# Mutational series of a minibinder against a nuclear transport factor 2 family protein

The target was a nuclear transport factor 2 family protein from Actinomycetes. Its binding site was formed mainly by helices and loops and included the C-terminal end of the chain.

Target sequence: MLKAFEAGDADAVLARLTDDATWWVAGDLPISGDHDKAGISQMVTGIAAMAAGPIKFTPVGFTAEGDRVSVETESEADLKNGKHYSNKYHLVFEFEGDRISRIREYTDTKRVHEIMFA

Starting minibinder, 90 residues: SEERRRLERMSFEEAARYLREQGARPISDPGPRIAGYRVQLFFLPRENQYYALVEIPRDLTPEEARRAEFAVFNEVALRGPMALVVLLRR

Predicted structure:
């Protein structure tokens, strides 16, 4: 999943999802709230469009219980606006079989706002 | 940012005039409509900053406004620079 995101490969990301999957982003950012698969595709391509170089995700840890997997990860990238972005994430994945039905994304929203939207 | 907050208090026409007075150069692509909104892109050399002025209806909810901001931000970034989006209510 994370490698497809790093590559900006929206088709690969969507292939891992159920038809009615949602991705939720915490906070009051322009990207916050629930996104359906069309919105998820736009998020993946938009992130790739902002990058001035490679985007790197570094997994930190995993916790699993039943059909729920929580992932701690870090990311960093240089952006087209000349700024360097780095952040820490907690992603909660919920599965239906071997496909993801729901993703909840928690991160430092102040950093996103200041680097991308301020 | 202070400049964004200053601009947000203006009408679309006032903000465009203000940016021109500050030396900003209008950019025609992408535009003049993005995601159903009237948009004018500017580059301000003094600040090395792109601005996307977006006219929105007065009665958009905060959530609808955030969605408008993301839609314009994303479309501009796909075809050009990262721009600071300024939502201007009619």
């Amino acid at each position: 999943m994370l490698k497809a995101f790093e590559a900006g490969d929206a088709d690969a990301v969507l292939a891992r999802l159920t038809d009615d999957a949602t991705w939720w982003v915490a906070g009051d950012l322009p990207i916050s709230g629930d996104h359906d698969k069309a919105g998820i595709s736009q998020m993946v391509t938009g992130i790739a469009a902002m990058a001035a170089g490679p985007i790197k995700f570094t997994p930190v840890g995993f916790t699993a219980e039943g059909d729920r997997v929580s992932v701690e990860t870090e990311s960093e990238a240089d952006l087209k606006n000349g700024k360097h972005y780095s952040n820490k994430y907690h992603l909660v994945f919920e599965f239906e079989g071997d496909r993801i039905s729901r993703i909840r994304e928690y991160t430092d929203t102040k950093r996103v706002h200041e680097i991308m939207f301020a | 940012s202070e400049e964004r907050r200053r601009l947000e208090r203006m009408s679309f026409e006032e903000a465009a005039r203000y940016l021109r007075e500050q030396g900003a150069r209008p950019i025609s692509d992408p535009g003049p409509r993005i995601a159903g909104y009237r948009v004018q892109l500017f580059f301000l050399p003094r600040e090395n900053q792109y601005y996307a002025l977006v006219e929105i209806p007065r009665d958009l909810t905060p959530e609808e406004a955030r969605r408008a901001e993301f839609a314009v931000f994303n479309e501009v970034a796909l075809r050009g620079p990262m721009a600071l989006v300024v939502l201007l209510r009619r």

On the target, the site comprised a loop running from Asp28 to His35, a helical stretch from Gln42 to Met50, the segment from Leu79 to Asn81, and the terminal residues Met116 to Ala118. The starting binder faced it mainly with helix 3, with further contacts from helix 1, strand 4 and the loop preceding that strand.

All structures were computer models, and the effects on binding were predicted from their interfaces rather than measured. In each round, a variant was compared with the best design so far, termed the reference.

1. Phe70→Tyr was made in helix 3 of the starting binder, where the phenylalanine rested on target Pro30 and Ile31. The variant was predicted to bind more tightly and became the reference. Tyr70 kept both contacts. Elsewhere, binder Phe73 and Met82 gained contact with target Met116, while binder Arg67 lost its hydrogen bond to the backbone of target Ser32. The added hydroxyl had no evident partner, so the benefit may have come from a slightly larger aromatic side chain adjusting how the helix sat.

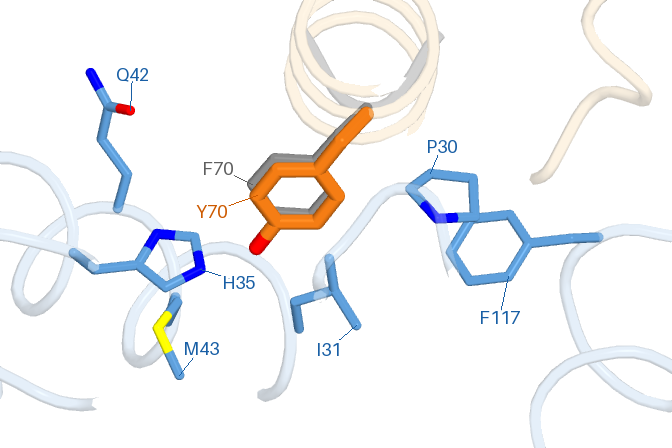
Phe70→Tyr, with the old side chain in gray, the new one in orange, and target Pro30, Ile31, His35, Gln42, Met43 and Phe117 in blue. Here and below, any dashes link polar atoms that lie close in one sampled model; a bond that most other predictions lack is treated as absent in the text.

2. Phe73→Pro in helix 3 was combined with Leu84→Arg in strand 4. Phe73 had lain against target Met50, Met116 and Phe117, and Leu84 against target Ala118. The variant was predicted to bind far more weakly and was discarded. It could not be placed reliably on the target. Proline probably removed aromatic packing and disturbed the helix, while arginine brought charge to a nonpolar contact, but their effects were not separated.

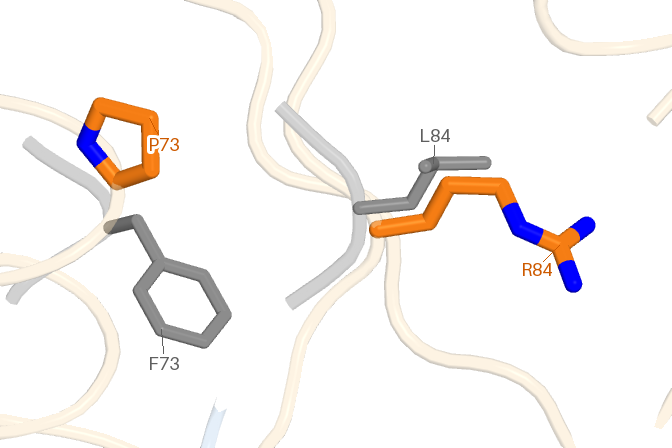
Phe73→Pro and Leu84→Arg, with the earlier binder overlaid on the variant and no target residue near enough to draw.

3. Arg66→Glu and Leu78→Val altered two helix 3 residues, which had contacted target Asp28 and Thr45, respectively. Predicted binding was much weaker, and the reference was retained. The model gave no dependable bound arrangement. Placing a negative charge beside Asp28 was a plausible cause, although valine, which is shorter than leucine and less suited to helices, could also have contributed.

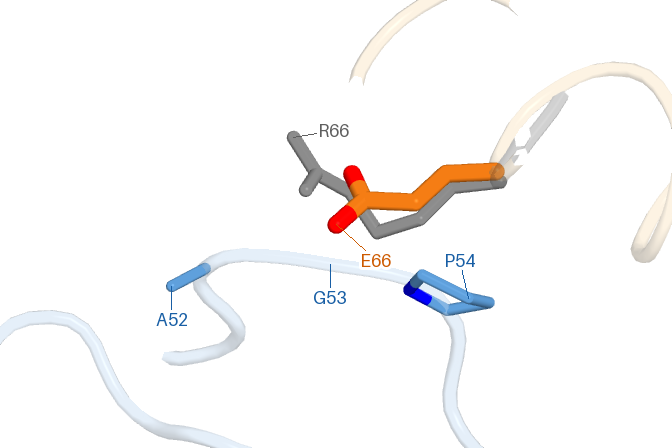
Arg66→Glu, with the earlier binder overlaid on the variant and target Ala52, Gly53 and Pro54 shown.

4. Arg4→Tyr in helix 1 was paired with Glu69→Tyr in helix 3. Arg4 had formed a hydrogen bond to the backbone of target Phe117, and Glu69 had leaned on target Pro30. This variant was predicted to bind far more weakly and was set aside. Its position on the target was uncertain. A rigid ring may have been unable to reproduce the arginine's hydrogen bond, or may have been too bulky beside Pro30.

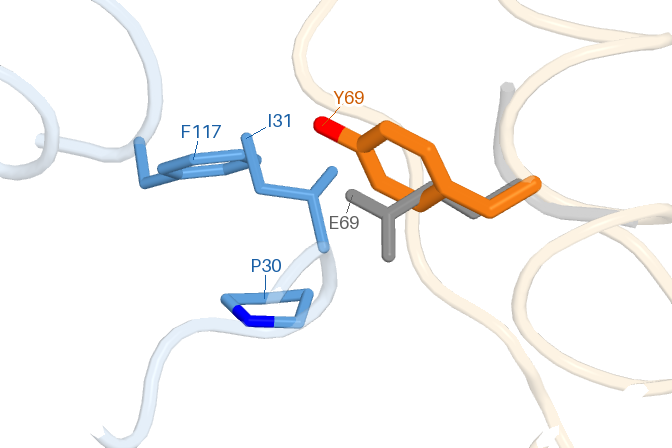
Glu69→Tyr in an overlay of the two binders, with target Pro30, Ile31 and Phe117.

5. Arg67→Val replaced a helix 3 residue that only grazed target Pro30 in the reference. The variant was predicted to bind much more weakly, so Arg67 was kept. No trustworthy interface emerged, and so light a contact did not explain so large a loss. Valine's low helix propensity or the removal of a positive charge may have mattered.

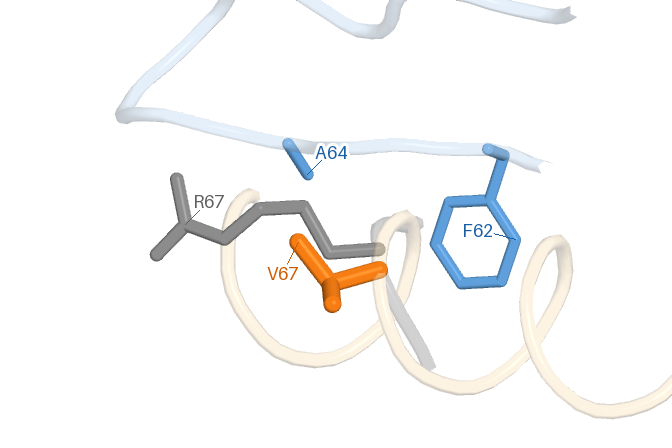
Arg67→Val in an overlay of the two binders, with target Phe62 and Ala64.

6. Arg66→Leu and Leu84→His changed the side chains that met target Asp28 and Ala118, respectively. Computed binding was far weaker, and neither mutation was carried forward. The binder's orientation was poorly defined. Leucine could not complement the charge of Asp28, and histidine was more polar than the residue it replaced, so either might have been responsible.

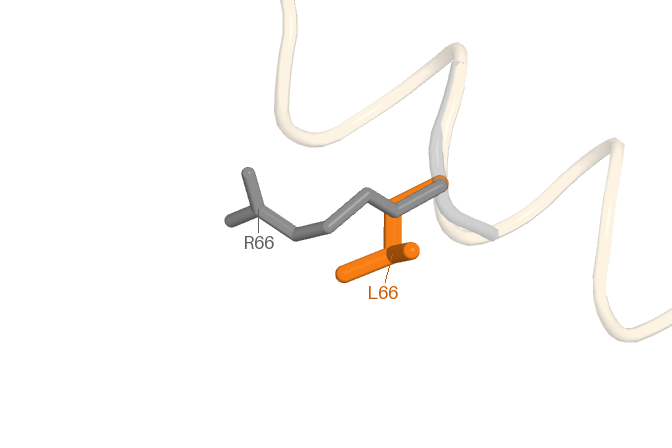
Arg66→Leu with the binders superimposed and no target residue near enough to draw.

7. Tyr70→Trp and Leu78→Lys were introduced together in helix 3. Tyr70 had contacted target Pro30 and Ile31, and Leu78 had contacted target Thr45. The variant was predicted to bind more tightly and became the reference. Trp70 preserved the loop contacts and also reached target Phe117. Lys78 formed hydrogen bonds with target Gln42 and Thr45 and lay along Thr45, Gly46 and Ala49. The larger indole appeared to bridge two nonpolar parts of the site, while lysine offered the target helix both an aliphatic stem and a polar tip. The gain could not be assigned to either alone.

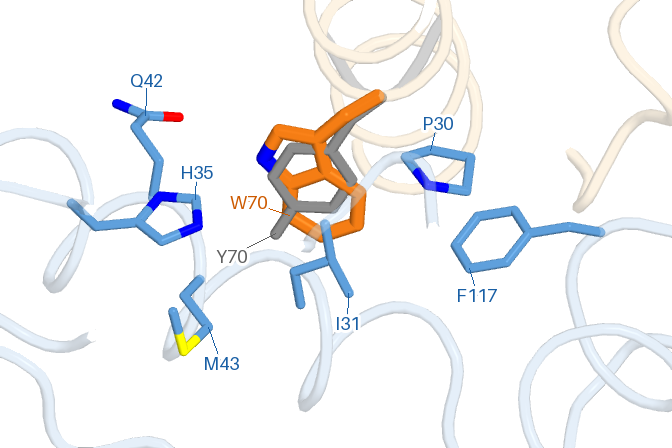
Tyr70→Trp among target Pro30, Ile31, His35, Gln42, Met43 and Phe117.

8. Arg4→Gln was combined with Phe73→Tyr. Arg4 had bonded to the backbone of target Phe117, and Phe73 had sat among target Met50, Met116 and Phe117. The pair was predicted to weaken binding greatly and was not kept. No credible complex was obtained. Glutamine may have been too short to reach the backbone, and a hydroxyl at position 73 may have been costly to bury among nonpolar side chains.

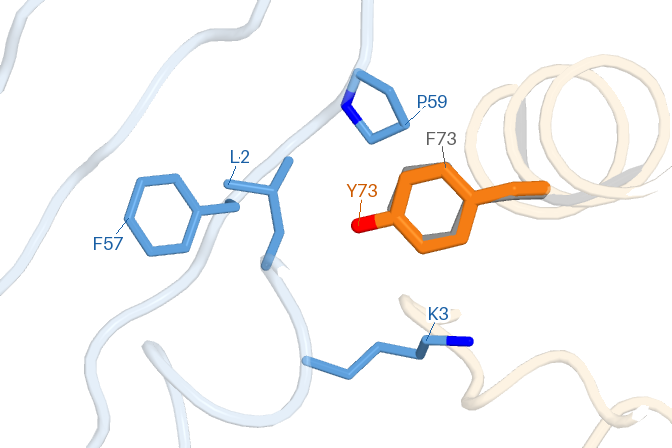
Phe73→Tyr with the binders superimposed, showing target Leu2, Lys3, Phe57 and Pro59.

9. Arg66→Gln alone changed the residue lying against target Asp28. The variant was predicted to bind far more weakly, and the reference stood. The model did not settle on a binding mode. Because this was a single mutation, it showed that position 66 mattered in its own right. Glutamine is polar but neutral and shorter, suggesting that arginine's charge, reach or both were needed near the acidic residue.

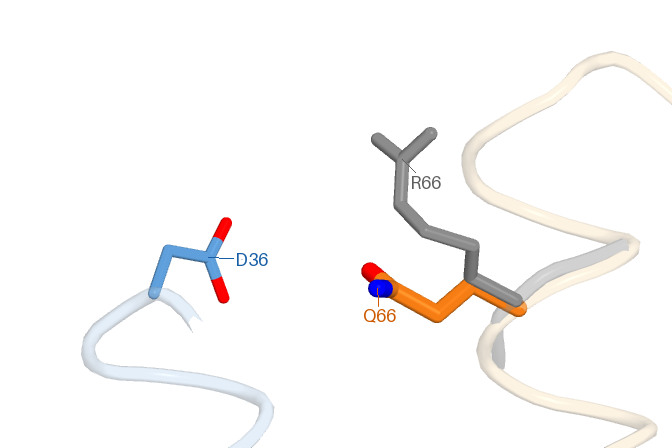
Arg66→Gln with the binders superimposed, showing target Asp36.

10. Glu13→Arg in helix 2 accompanied Trp70→Phe. Glu13 had no consistent target contact, whereas Trp70 touched target Pro30, Ile31 and Phe117. Binding was predicted to be much weaker, and both mutations were dropped. The modelled interface was too uncertain to interpret. The smaller ring may have lost the reach to Phe117, but phenylalanine had supported an interface in the starting design, so the charge reversal could also have played a part.

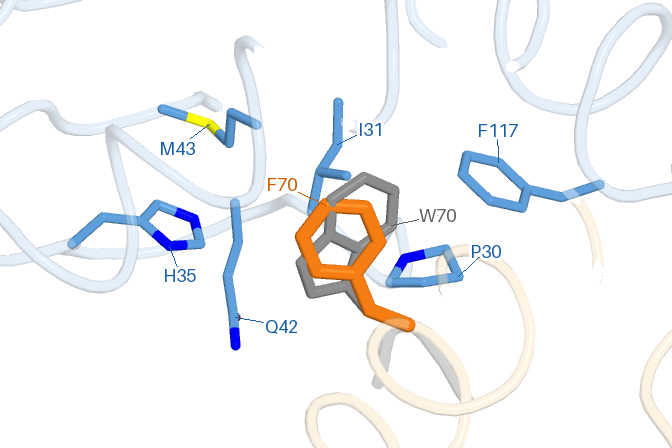
Trp70→Phe among target Pro30, Ile31, His35, Gln42, Met43 and Phe117.

11. Glu69→Ile and Phe73→Leu were made a turn apart in helix 3. Glu69 had contacted target Pro30, and Phe73 the cluster of target Met50, Met116 and Phe117. The variant was predicted to bind far more weakly and was rejected. It lacked a reliable placement. Leucine may have filled the cluster less completely than an aromatic ring, and β-branched isoleucine may have fitted poorly beside the target loop.

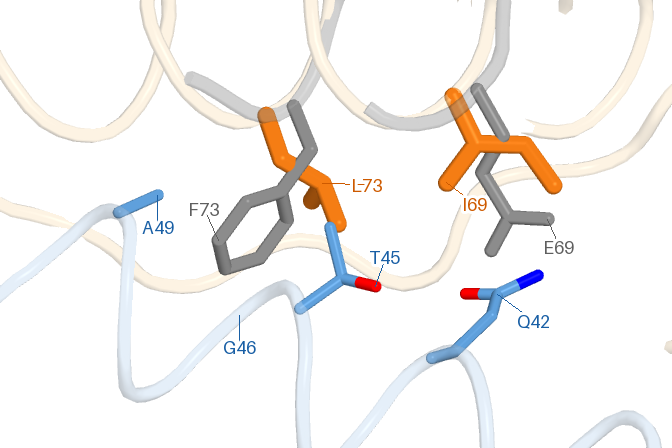
Phe73→Leu and Glu69→Ile in an overlay of the two binders, with target Gln42, Thr45, Gly46 and Ala49.

12. Arg66→Ser put a small polar residue where arginine had met target Asp28. Predicted binding was far weaker, leaving the reference unchanged. No well-defined complex resulted. As with glutamine, the likely explanation was the loss of a long, positively charged side chain next to the aspartate.

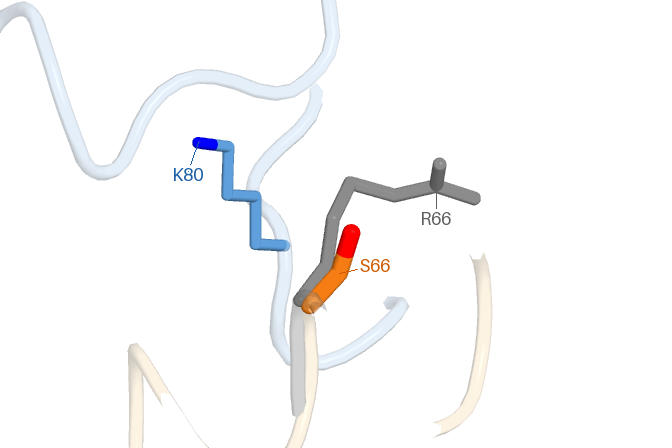
Arg66→Ser in an overlay of the two binders, with target Lys80.

13. Glu3→Ile altered a helix 1 residue with no persistent target contact. The variant was predicted to bind much more weakly and was not retained. Ile3 likewise made no lasting contact, and the only loss was the packing of binder Lys78 against target Gly46. The contacts did not account for the size of the effect, although an indirect influence on helix 1 was possible.

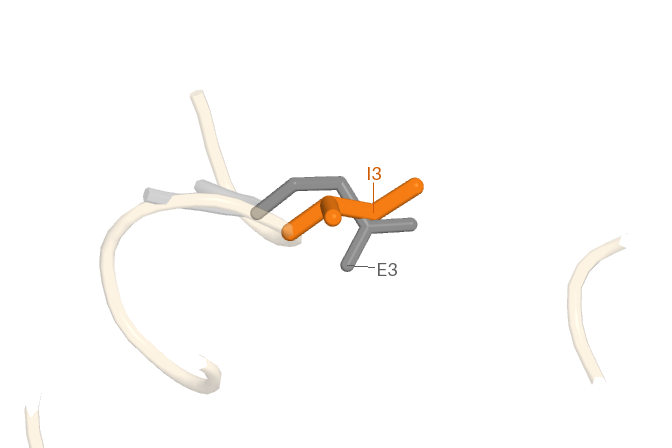
Glu3→Ile, with no target residue near enough to draw.

14. Met82→Val was made in the binder loop after helix 3, where methionine touched target Met50, Leu79, Lys80, Asn81 and Met116. The variant was predicted to bind far more weakly, and Met82 was kept. Its bound position could not be established. A short, branched side chain probably could not span the separate target segments that methionine had reached.

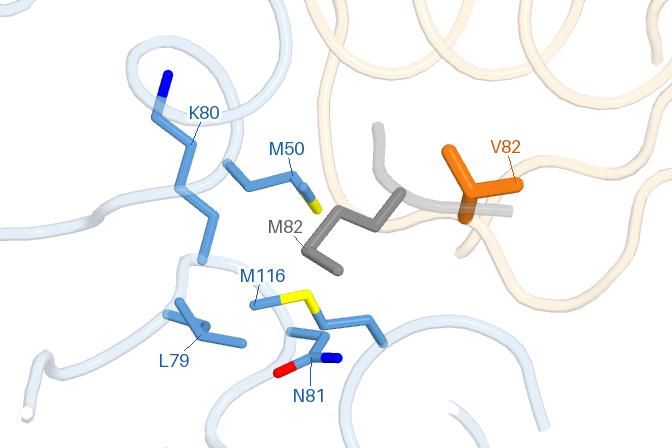
Met82→Val beside target Met50, Leu79, Lys80, Asn81 and Met116.

15. Met82→Phe placed an aromatic ring where methionine had lain among target Met50, Leu79 to Asn81, and Met116. Computed binding was much weaker, and the reference remained. Phe82 touched all the same residues, but binder Ala77 lost its backbone hydrogen bond to target Lys80, and binder Lys78 lost contact with target Gly46. The rigid ring may have displaced the end of helix 3. Together with valine, it suggested that this position needed both length and flexibility.

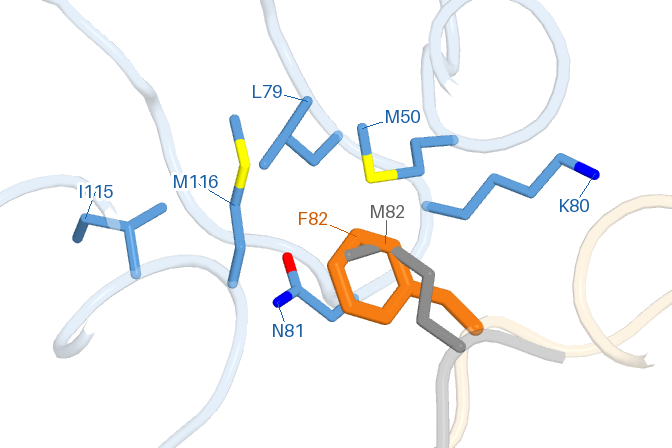
Met82→Phe beside target Met50, Leu79, Lys80, Asn81, Ile115 and Met116.

16. Arg4→Ala was paired with Trp70→Phe. Arg4 had donated a hydrogen bond to the backbone of target Phe117, and Trp70 had rested on target Pro30, Ile31 and Phe117. The variant was predicted to bind far more weakly and was discarded. No convincing interface was modelled. Alanine has no side-chain donor and phenylalanine is smaller than tryptophan, so two links to Phe117 may have been lost at once.

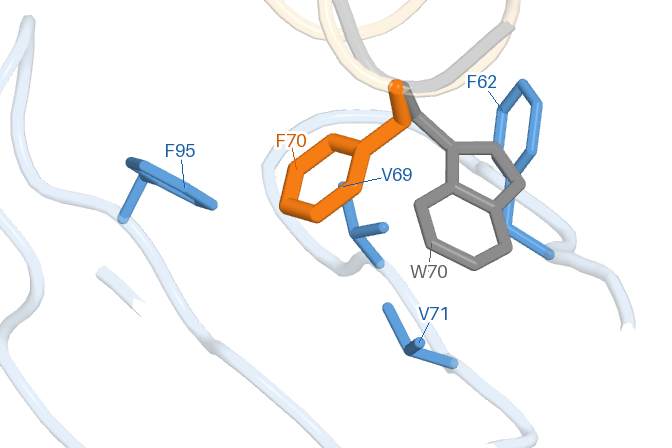
Trp70→Phe with the binders superimposed, showing target Phe62, Val69, Val71 and Phe95.

17. Arg4→Lys was paired with Lys78→Thr. Arg4 had bonded to the backbone of target Phe117, while Lys78 had bonded to target Gln42 and Thr45 and lain along Thr45, Gly46 and Ala49. The variant was predicted to bind more tightly and became the reference. Lys4 kept the backbone hydrogen bond, whereas Thr78 only brushed Thr45, Gly46 and Ala49. Binder Ala77 gained contact with target Met50 and binder Leu84 with target Phe117, while binder Met82 lost contact with target Met116. The hydrogen bonds of Lys78 thus appeared dispensable. The smaller side chains may have let neighbouring residues settle closer, but neither mutation was tested alone.

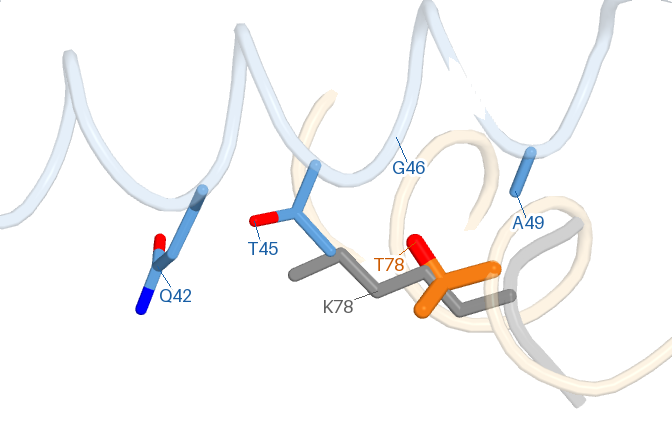
Lys78→Thr beside target Gln42, Thr45, Gly46 and Ala49.

The round 17 variant was the best overall and was predicted to bind far more tightly than the starting design, from which it differed by Arg4→Lys, Phe70→Trp and Leu78→Thr. Its interface was modelled with confidence. In that model, binder Trp70 also contacted target Met43, and binder Asn74 formed a hydrogen bond to the backbone of target Gln42.

Final sequence: SEEKRRLERMSFEEAARYLREQGARPISDPGPRIAGYRVQLFFLPRENQYYALVEIPRDLTPEEARRAEWAVFNEVATRGPMALVVLLRR

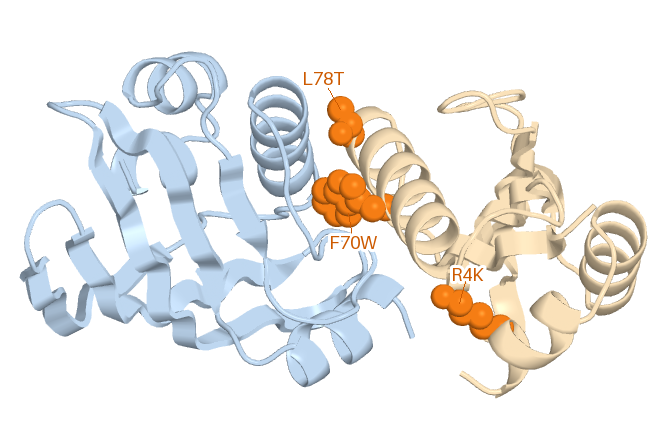
The final complex, with the target in pale blue, the binder in pale orange and the side chains that differ from the start as orange spheres.

Overall, the predictions favored an aromatic core on binder helix 3: tryptophan at position 70, spanning target Pro30, Ile31, Met43 and Phe117, and phenylalanine at 73, against target Met50, Met116 and Phe117. Beside this core, they favored a flexible methionine at binder position 82 and retained leucine at 84, glutamate at 69, and the backbone hydrogen bonds from binder Ala77 and Gly80 to target Lys80. At the edges, they favored arginine at 66, next to target Asp28, and a long, positively charged donor at 4 for the backbone of target Phe117. Position 78 accommodated quite different side chains and needed little direct contact.

The clearest changes to avoid, each predicted to weaken binding on its own, were shorter neutral residues at binder position 66, valine or phenylalanine at 82, valine at 67 and isoleucine at 3. The last two indicated that charged residues with little or no target contact were not necessarily free to change. Replacing binder Glu69, Phe73 or Leu84, returning position 70 to phenylalanine, or removing the charge at position 4 was also disfavored, although that evidence came only from paired mutations.